Client: What is the target, and where does the antibody Fv sit?

Consultant: It is the ABM domain of human N-terminal EF-hand calcium-binding protein 2. The site is largely helical, mixing acidic and hydrophobic side chains. All structures here are computed rather than measured, and each effect on binding is judged from a prediction model's assessment of the interface.

Client: The target sequence is: QLVRQEMAVCPEQLSEFLDSLRQYLRGTTGVRNCFHITAVRLSDGFTFVIYEFWETEEAWKRHLQSPLCKAFRHVKVDTLSQPEALSRIL

The starting design is: VH: QVQLVQSGAEVKKPGASVKVSCKASGYGSTSGFMHWVRQAPGQGLEWMGRISLYFGTKKYAPRLQDRVTMTRDTSTSTVYMELSSLRSEDTAVYYCARLLSRRGEYWGQGTTVTVSS VL: DVVMTQSPLSLPVTLGQPASISCKSSQSLEYDSGNKFLNWFQQRPGQSPRRLIYWVSKRASGVPDRFSGSGSGTDFTLKISRVEAEDVGVYYCMQVSVGEITFGQGTRLEIK

Structure prediction before any mutation:
């Protein structure tokens, strides 16, 4: 299960977004059934893409309910200029 | 939506420490960032730093970083600002605030700290 | 460290007349893509500060259109087209850079 999240960050809030992104990556790297997670900062400096590699769709859905994912979701509401674009490759 | 309630006024002697609390309630009160801003009598606003409510990560104003400590208790949605080695020039009203949110800003009512010998 | 310098520090104004407050930063406030992080706050007597203007020129919700902001680079201006009694208070510019916040010294607006 590959999950791709694309996020356009409001420039004024970049530092707070980056702080939270680092913590999200750190916490998710330790999750059982997450094979790999990586983030790419695009050339405009304010768009970020997260690639998450999950063993199963169910493991990913369980992760969505975790306190870590909920905390990062709240930060995204405050810092993104528009809703994130999420896509999945089954 | 967000409501911020701070602890009461404090009187301290030079060299002491003060710890001010800020309890958040309402939507988003368990995540995001809390800022601290102070205002000395008759003077302007000074940003002191910020703390992530969920992650506890911090960033302090360089001028204060040796004396300020921010912590939080996620179970009560409360953040704390502690300022050590107090001086008379630390006499001020101390505010917690949710700043830089797309959904607006919210300020606590302020906490007066008086440092006198 | 970015330093924000306001002028004047005291601004007596006659009711109904325009007012103008200047804010100068020690460094350009434009981030790599031309974004500007300059805000204006108002603090009425006995109240918490409230944001008037963000991103140099955008009015915050509920702010009367007599308030306007402008500027670029290091030089920024807040204008009040017609001062009303409720406008009495202290006005601060505020910048955000690399997650750090800096306020100007404040401009005290009074009705003469």
């Amino acid at each position: 299960q590959l999950v791709r999240q694309e996020m356009a960050v409001c420039p004024e809030q970049l530092s707070e977004f980056l702080d939270s992104l680092r913590q999200y990556l750190r916490g998710t790297t330790g999750v059982r059934n997450c094979f790999h997670i990586t983030a790419v900062r695009l050339s405009d400096g304010f768009t970020f893409v997260i690639y998450e590699f999950w063993e199963t769709e169910e493991a990913w859905k369980r992760h969505l309910q975790s306190p870590l994912c909920k905390a990062f979701r709240h930060v995204k509401v405050d810092t993104l200029s528009q809703p994130e674009a999420l896509s999945r490759i089954l | 939506q967000v409501q911020l309630v701070q602890s009461g006024a404090e009187v301290k002697k030079p060299g002491a420490s003060v710890k001010v609390s800020c309890k958040a309630s309402g939507y988003g009160s368990t995540s995001g960032f809390m800022h601290w801003v102070r205002q000395a009598p008759g003077q302007g606003l000074e940003w002191m730093g910020r703390i992530s409510l969920y992650f506890g990560t911090k960033k302090y104003a360089p001028r204060l970083q040796d004396r300020v400590t921010m912590t939080r208790d996620t179970s009560t949605s409360t953040v704390y600002m502690e300022l050590s080695s107090l001086r008379s020039e630390d006499t001020a009203v101390y505010y917690c605030a949710r700043l830089l949110s797309r959904r607006g800003e919210y300020w606590g009512q302020g906490t007066t700290v008086t440092v006198s010998s | 460290d970015v330093v924000m310098t306001q002028s004047p520090l005291s601004l007596p104004v006659t009711l109904g007349q325009p007012a103008s407050i200047s804010c100068k930063s020690s460094q350009s406030l434009e981030y790599d893509s031309g974004n500007k992080f300059l805000n204006w706050f108002q603090q009425r007597p006995g109240q918490s500060p409230r944001r008037l203007i963000y991103w140099v020129s955008k009015r915050a919700s509920g702010v009367p259109d007599r308030f306007s902001g402008s500027g670029s680079g290091t030089d920024f201006t807040l204008k009040i087209s017609r001062v009303e009694a409720e406008d009495v208070g202290v006005y601060y510019c505020m910048q955000v850079s690399v997650g750090e916040i800096t306020f100007g010294q404040g401009t005290r607006l009074e009705i003469k």

Consultant: Numbering runs sequentially along each chain. Binder residues carry VH or VL; all others are the target's.

Client: The first round pairs VH S31I with VH R102L. The serine hydrogen-bonds to H74; the arginine lies against C10 and D78 and bonds to the backbone of V77 and L80. What happens?

Consultant: The modelled interface deteriorates sharply, leaving no reliable pose. Losing polar side chains may cost those bonds, but neither replacement can be singled out.

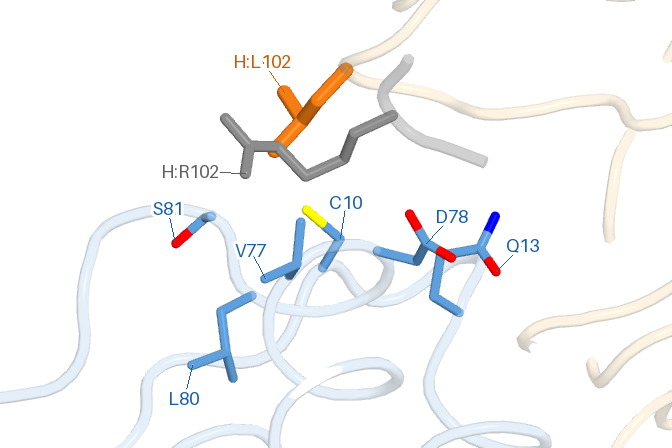
VH R102L near C10, V77, D78 and L80, with the old side chain gray, the new one orange and target residues blue. Only one of the repeated predictions is pictured each time, with dashes for its possible hydrogen bonds; the text goes by what most predictions agree on, which may be fewer bonds.

Client: What about VH F55Q? The phenylalanine rests on S20, Q23 and L68.

Consultant: It is strongly disfavored by the calculation. The binder's placement becomes uncertain, probably because glutamine cannot supply the ring's broad nonpolar surface.

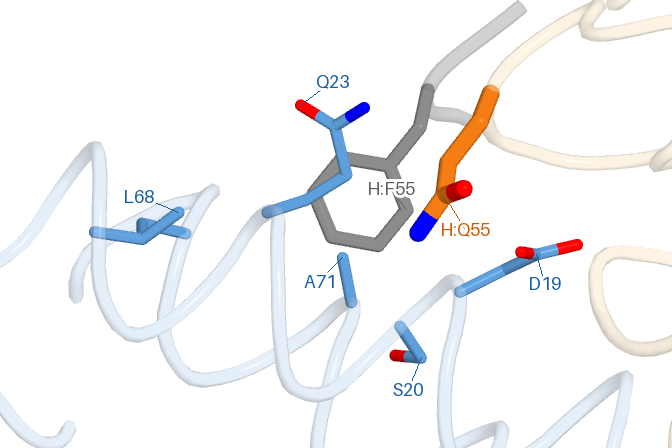
VH F55Q near S20, Q23 and L68.

Client: Next come VH S101K and VL N39Y, where the old residues hydrogen-bond to D78 and E12, respectively.

Consultant: The pair is computed to be unfavorable. Lysine forms salt bridges with E16 and D78, but tyrosine only grazes P11 and E12. The pose shifts, and lost hydrogen bonds to E12, S15 and E16 may outweigh the gains.

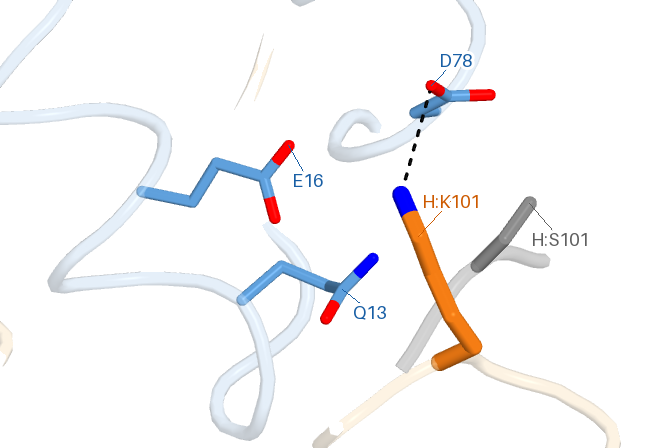
VH S101K near Q13, E16 and D78.

Client: And VH F55S with VL Y31I and VL S33R? Only the phenylalanine has steady contacts, at S20, Q23 and L68.

Consultant: The calculation heavily disfavors this set and yields no dependable pose. Removing the ring is a plausible cause, though the VL replacements could contribute.

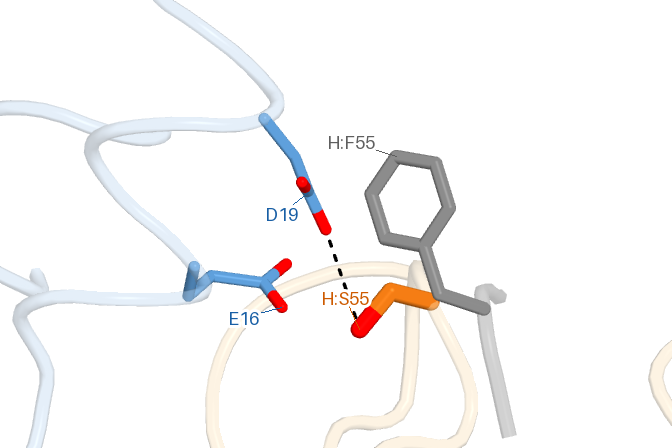
VH F55S near E16 and D19, with the old binder overlaid on the new pose.

Client: How about VH G32A with VH L100R? Glycine brushes V75, while leucine contacts E12 and bonds through its backbone to Q13.

Consultant: The modelled interface improves greatly, making this the running best. Alanine nestles against H74, V75 and D78, and its backbone hydrogen-bonds to D78. Arginine keeps leucine's contacts. The added methyl may fill a small gap and steady the loop.

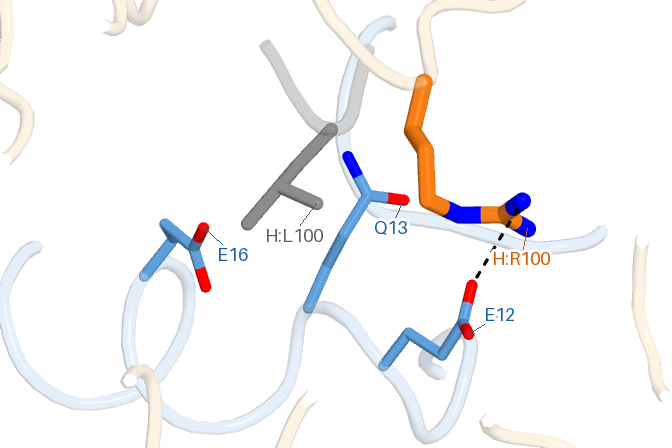
VH L100R near E12, Q13 and E16.

Client: From there, what do VL D32S and VL K36W do? The aspartate skims F46; the lysine has no consistent partner.

Consultant: The prediction is about level, so neither is kept. Serine leans on F46, while tryptophan finds no steady contact, suggesting its bulk goes unused.

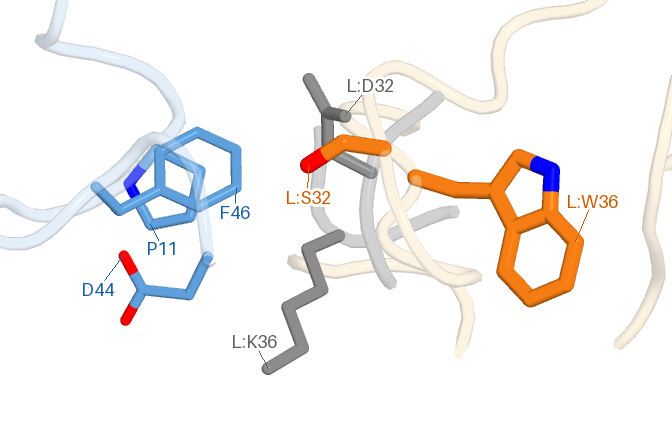
VL D32S and VL K36W, with P11, D44 and F46.

Client: And VL D32G alone, at that same light contact with F46?

Consultant: The modelled interface is essentially unchanged, and the running best stays. Glycine loses the contact, which apparently matters little here.

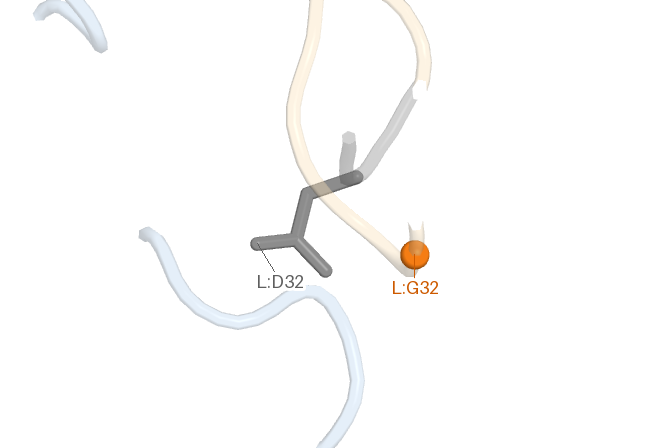
VL D32G, with the old binder overlaid on the new pose and no target residue close enough to draw.

Client: VH S101H replaces the serine that hydrogen-bonds to D78. How does it fare?

Consultant: It is probably unfavorable in the calculation. Histidine bonds to E12 instead, and contacts with Q23 and V77 disappear elsewhere. A larger residue may be awkward in this loop.

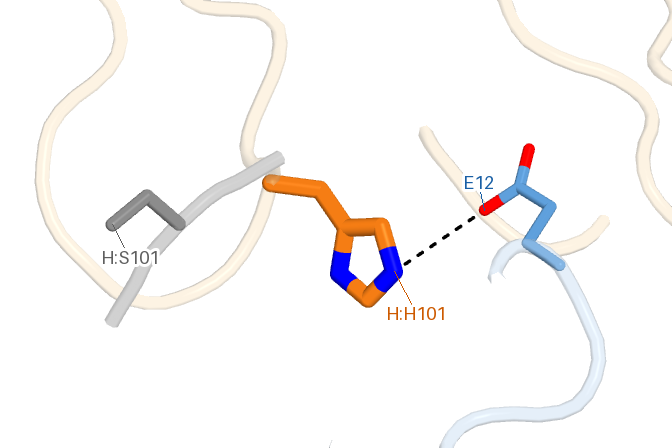
VH S101H near E12, with the old binder overlaid on the new pose.

Client: The next round combines VH F33K, VL N39E and VL V96H. Phenylalanine touches E16 and V75, asparagine bonds to E12, and valine sits against E12.

Consultant: Together they are computed to be highly unfavorable, with no trustworthy pose. Glutamate could repel E12 and lysine could sacrifice aromatic packing, but the effects are inseparable.

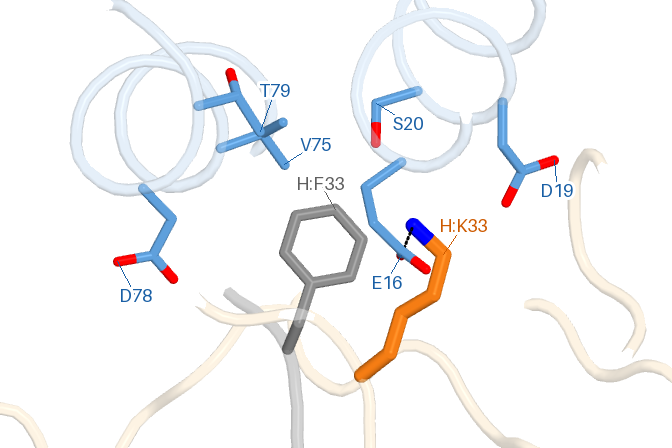
VH F33K near E16, D19 and V75.

Client: What of VH R100L with VL K36N? Arginine contacts E12 and, through its backbone, Q13; lysine has no steady partner.

Consultant: The computed result hardly moves, so the running best stands. Leucine retains the backbone bond to Q13. Since this reversal costs little, VH G32A probably supplies most of the earlier gain.

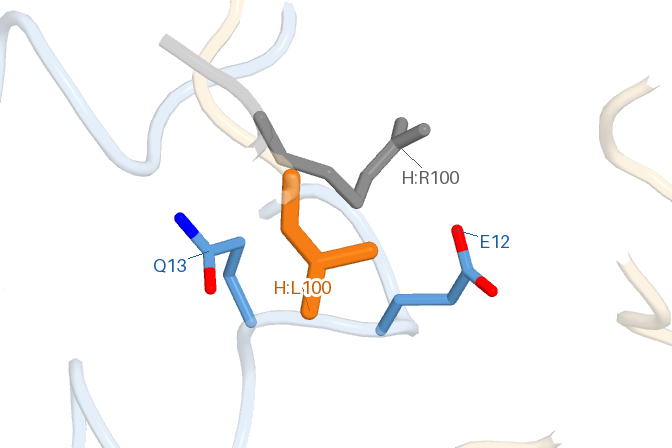
VH R100L near E12 and Q13.

Client: Now VH A32K and VH Y54S. Alanine meets H74, V75 and D78; tyrosine lies on A71 and H74.

Consultant: The modelled interface deteriorates severely, and no clear arrangement emerges. Lysine may overcrowd alanine's niche, serine may leave the helix uncovered, or both.

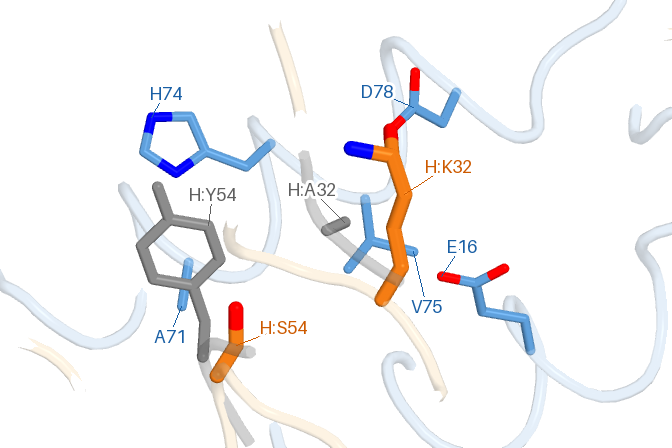
VH A32K and VH Y54S near A71, H74, V75 and D78.

Client: And VH H35R, VH F55L and VH R102I? Histidine just reaches E16, phenylalanine spans S20, Q23, L68, A71, F72 and V75, and arginine bonds to V77's backbone.

Consultant: These are strongly disfavored by the calculation, leaving the pose unresolved. That fits a need for the ring at VH F55, although this round cannot isolate it.

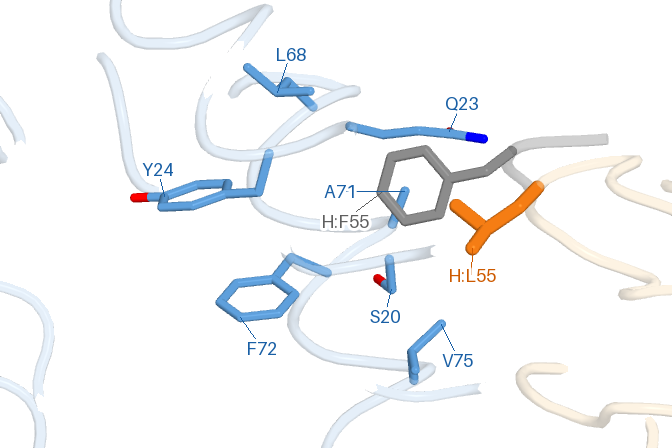
VH F55L near S20, Q23, L68 and F72.

Client: What does VH F33Y do, where phenylalanine contacts E16 and V75?

Consultant: It is computed to be very unfavorable. Tyrosine still touches E16 and hydrogen-bonds to its backbone and to S20. However, VH A32 loses its hold on D78, and VH R50 trades its D19 salt bridge for one with E16. Accommodating the hydroxyl seems to disturb its neighbors.

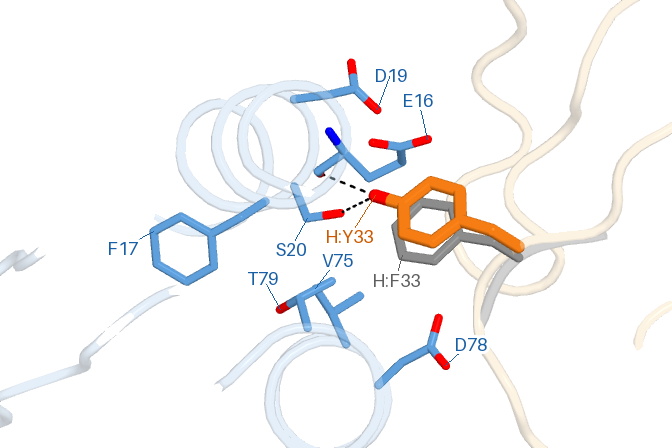
VH F33Y near E16, S20, V75 and D78.

Client: And VL V96T, replacing the valine against E12?

Consultant: The calculation is roughly neutral, so valine stays. Threonine hydrogen-bonds to E12, perhaps only repaying the cost of shedding water.

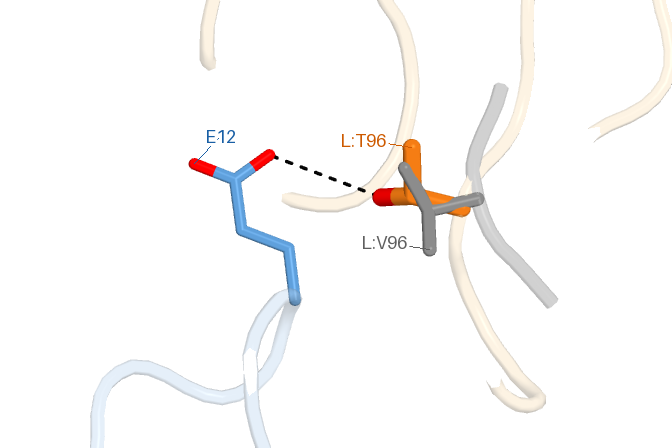
VL V96T beside E12.

Client: Next are VH S31I, VH F33Y and VH S52N. VH S31 grazes D78, VH F33 contacts E16 and V75, and VH S52 has no regular partner.

Consultant: The combination is favored by the calculation and becomes the running best. Tyrosine touches E16 and V75 and hydrogen-bonds to D19, S20 and E16's backbone, while its own backbone bonds to D78. Asparagine also bonds to S20; isoleucine merely brushes D78. Since tyrosine alone fares badly, it apparently needs one or both companions, perhaps asparagine organizing the bonds around S20.

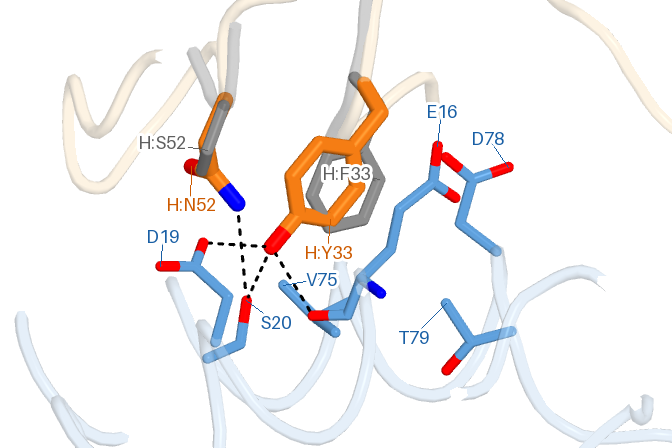
VH F33Y and VH S52N near E16, D19, S20 and D78.

Client: What about VL F37L? That phenylalanine rests on P11 and E12.

Consultant: The modelled interface improves, and the replacement is kept. Leucine holds the same contacts, while VL D32 gains a salt bridge with R41. A smaller side chain may let the loop settle differently, though its own contacts do not explain the gain.

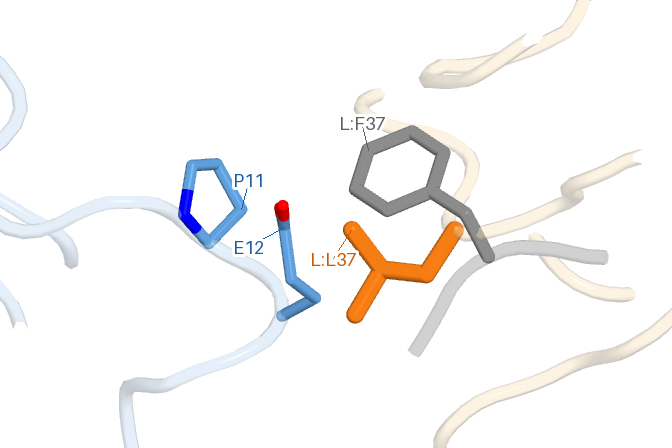
VL F37L beside P11 and E12.

Client: Which design is best overall?

Consultant: The one carrying VH S31I, VH G32A, VH F33Y, VH S52N, VH L100R and VL F37L. Its interface is confidently predicted and computed to be far better than the start's.

Its sequence is: VH: QVQLVQSGAEVKKPGASVKVSCKASGYGSTIAYMHWVRQAPGQGLEWMGRINLYFGTKKYAPRLQDRVTMTRDTSTSTVYMELSSLRSEDTAVYYCARLRSRRGEYWGQGTTVTVSS VL: DVVMTQSPLSLPVTLGQPASISCKSSQSLEYDSGNKLLNWFQQRPGQSPRRLIYWVSKRASGVPDRFSGSGSGTDFTLKISRVEAEDVGVYYCMQVSVGEITFGQGTRLEIK

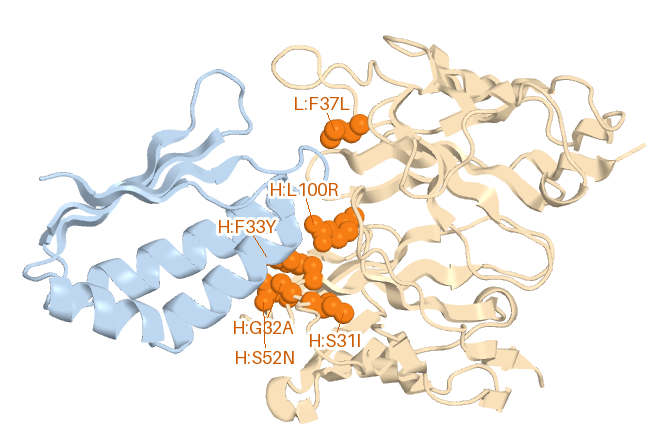
The whole final complex, with the target pale blue, the binder pale orange and side chains that differ from the start as orange spheres.

Client: So what does this target want from a binder?

Consultant: The predictions favor small VH A32 against V75 and D78, with aromatic VH Y54 on A71 and H74 and VH F55 across S20, Q23 and L68. They favor VH Y33 bonding around E16, D19 and S20 when accompanied by VH N52 and VH I31, and leucine over phenylalanine at VL 37, against P11 and E12. Salt bridges complete the modelled interface: VH R50 with D19, VH R98 with D78 and VL D32 with R41.

They argue against removing the VH F55 ring, introducing VH Y33 alone and, less certainly, enlarging VH A32 or VH S101 or making VH R102 hydrophobic. Although the site is acidic, extra positive charge brings no dependable predicted gain.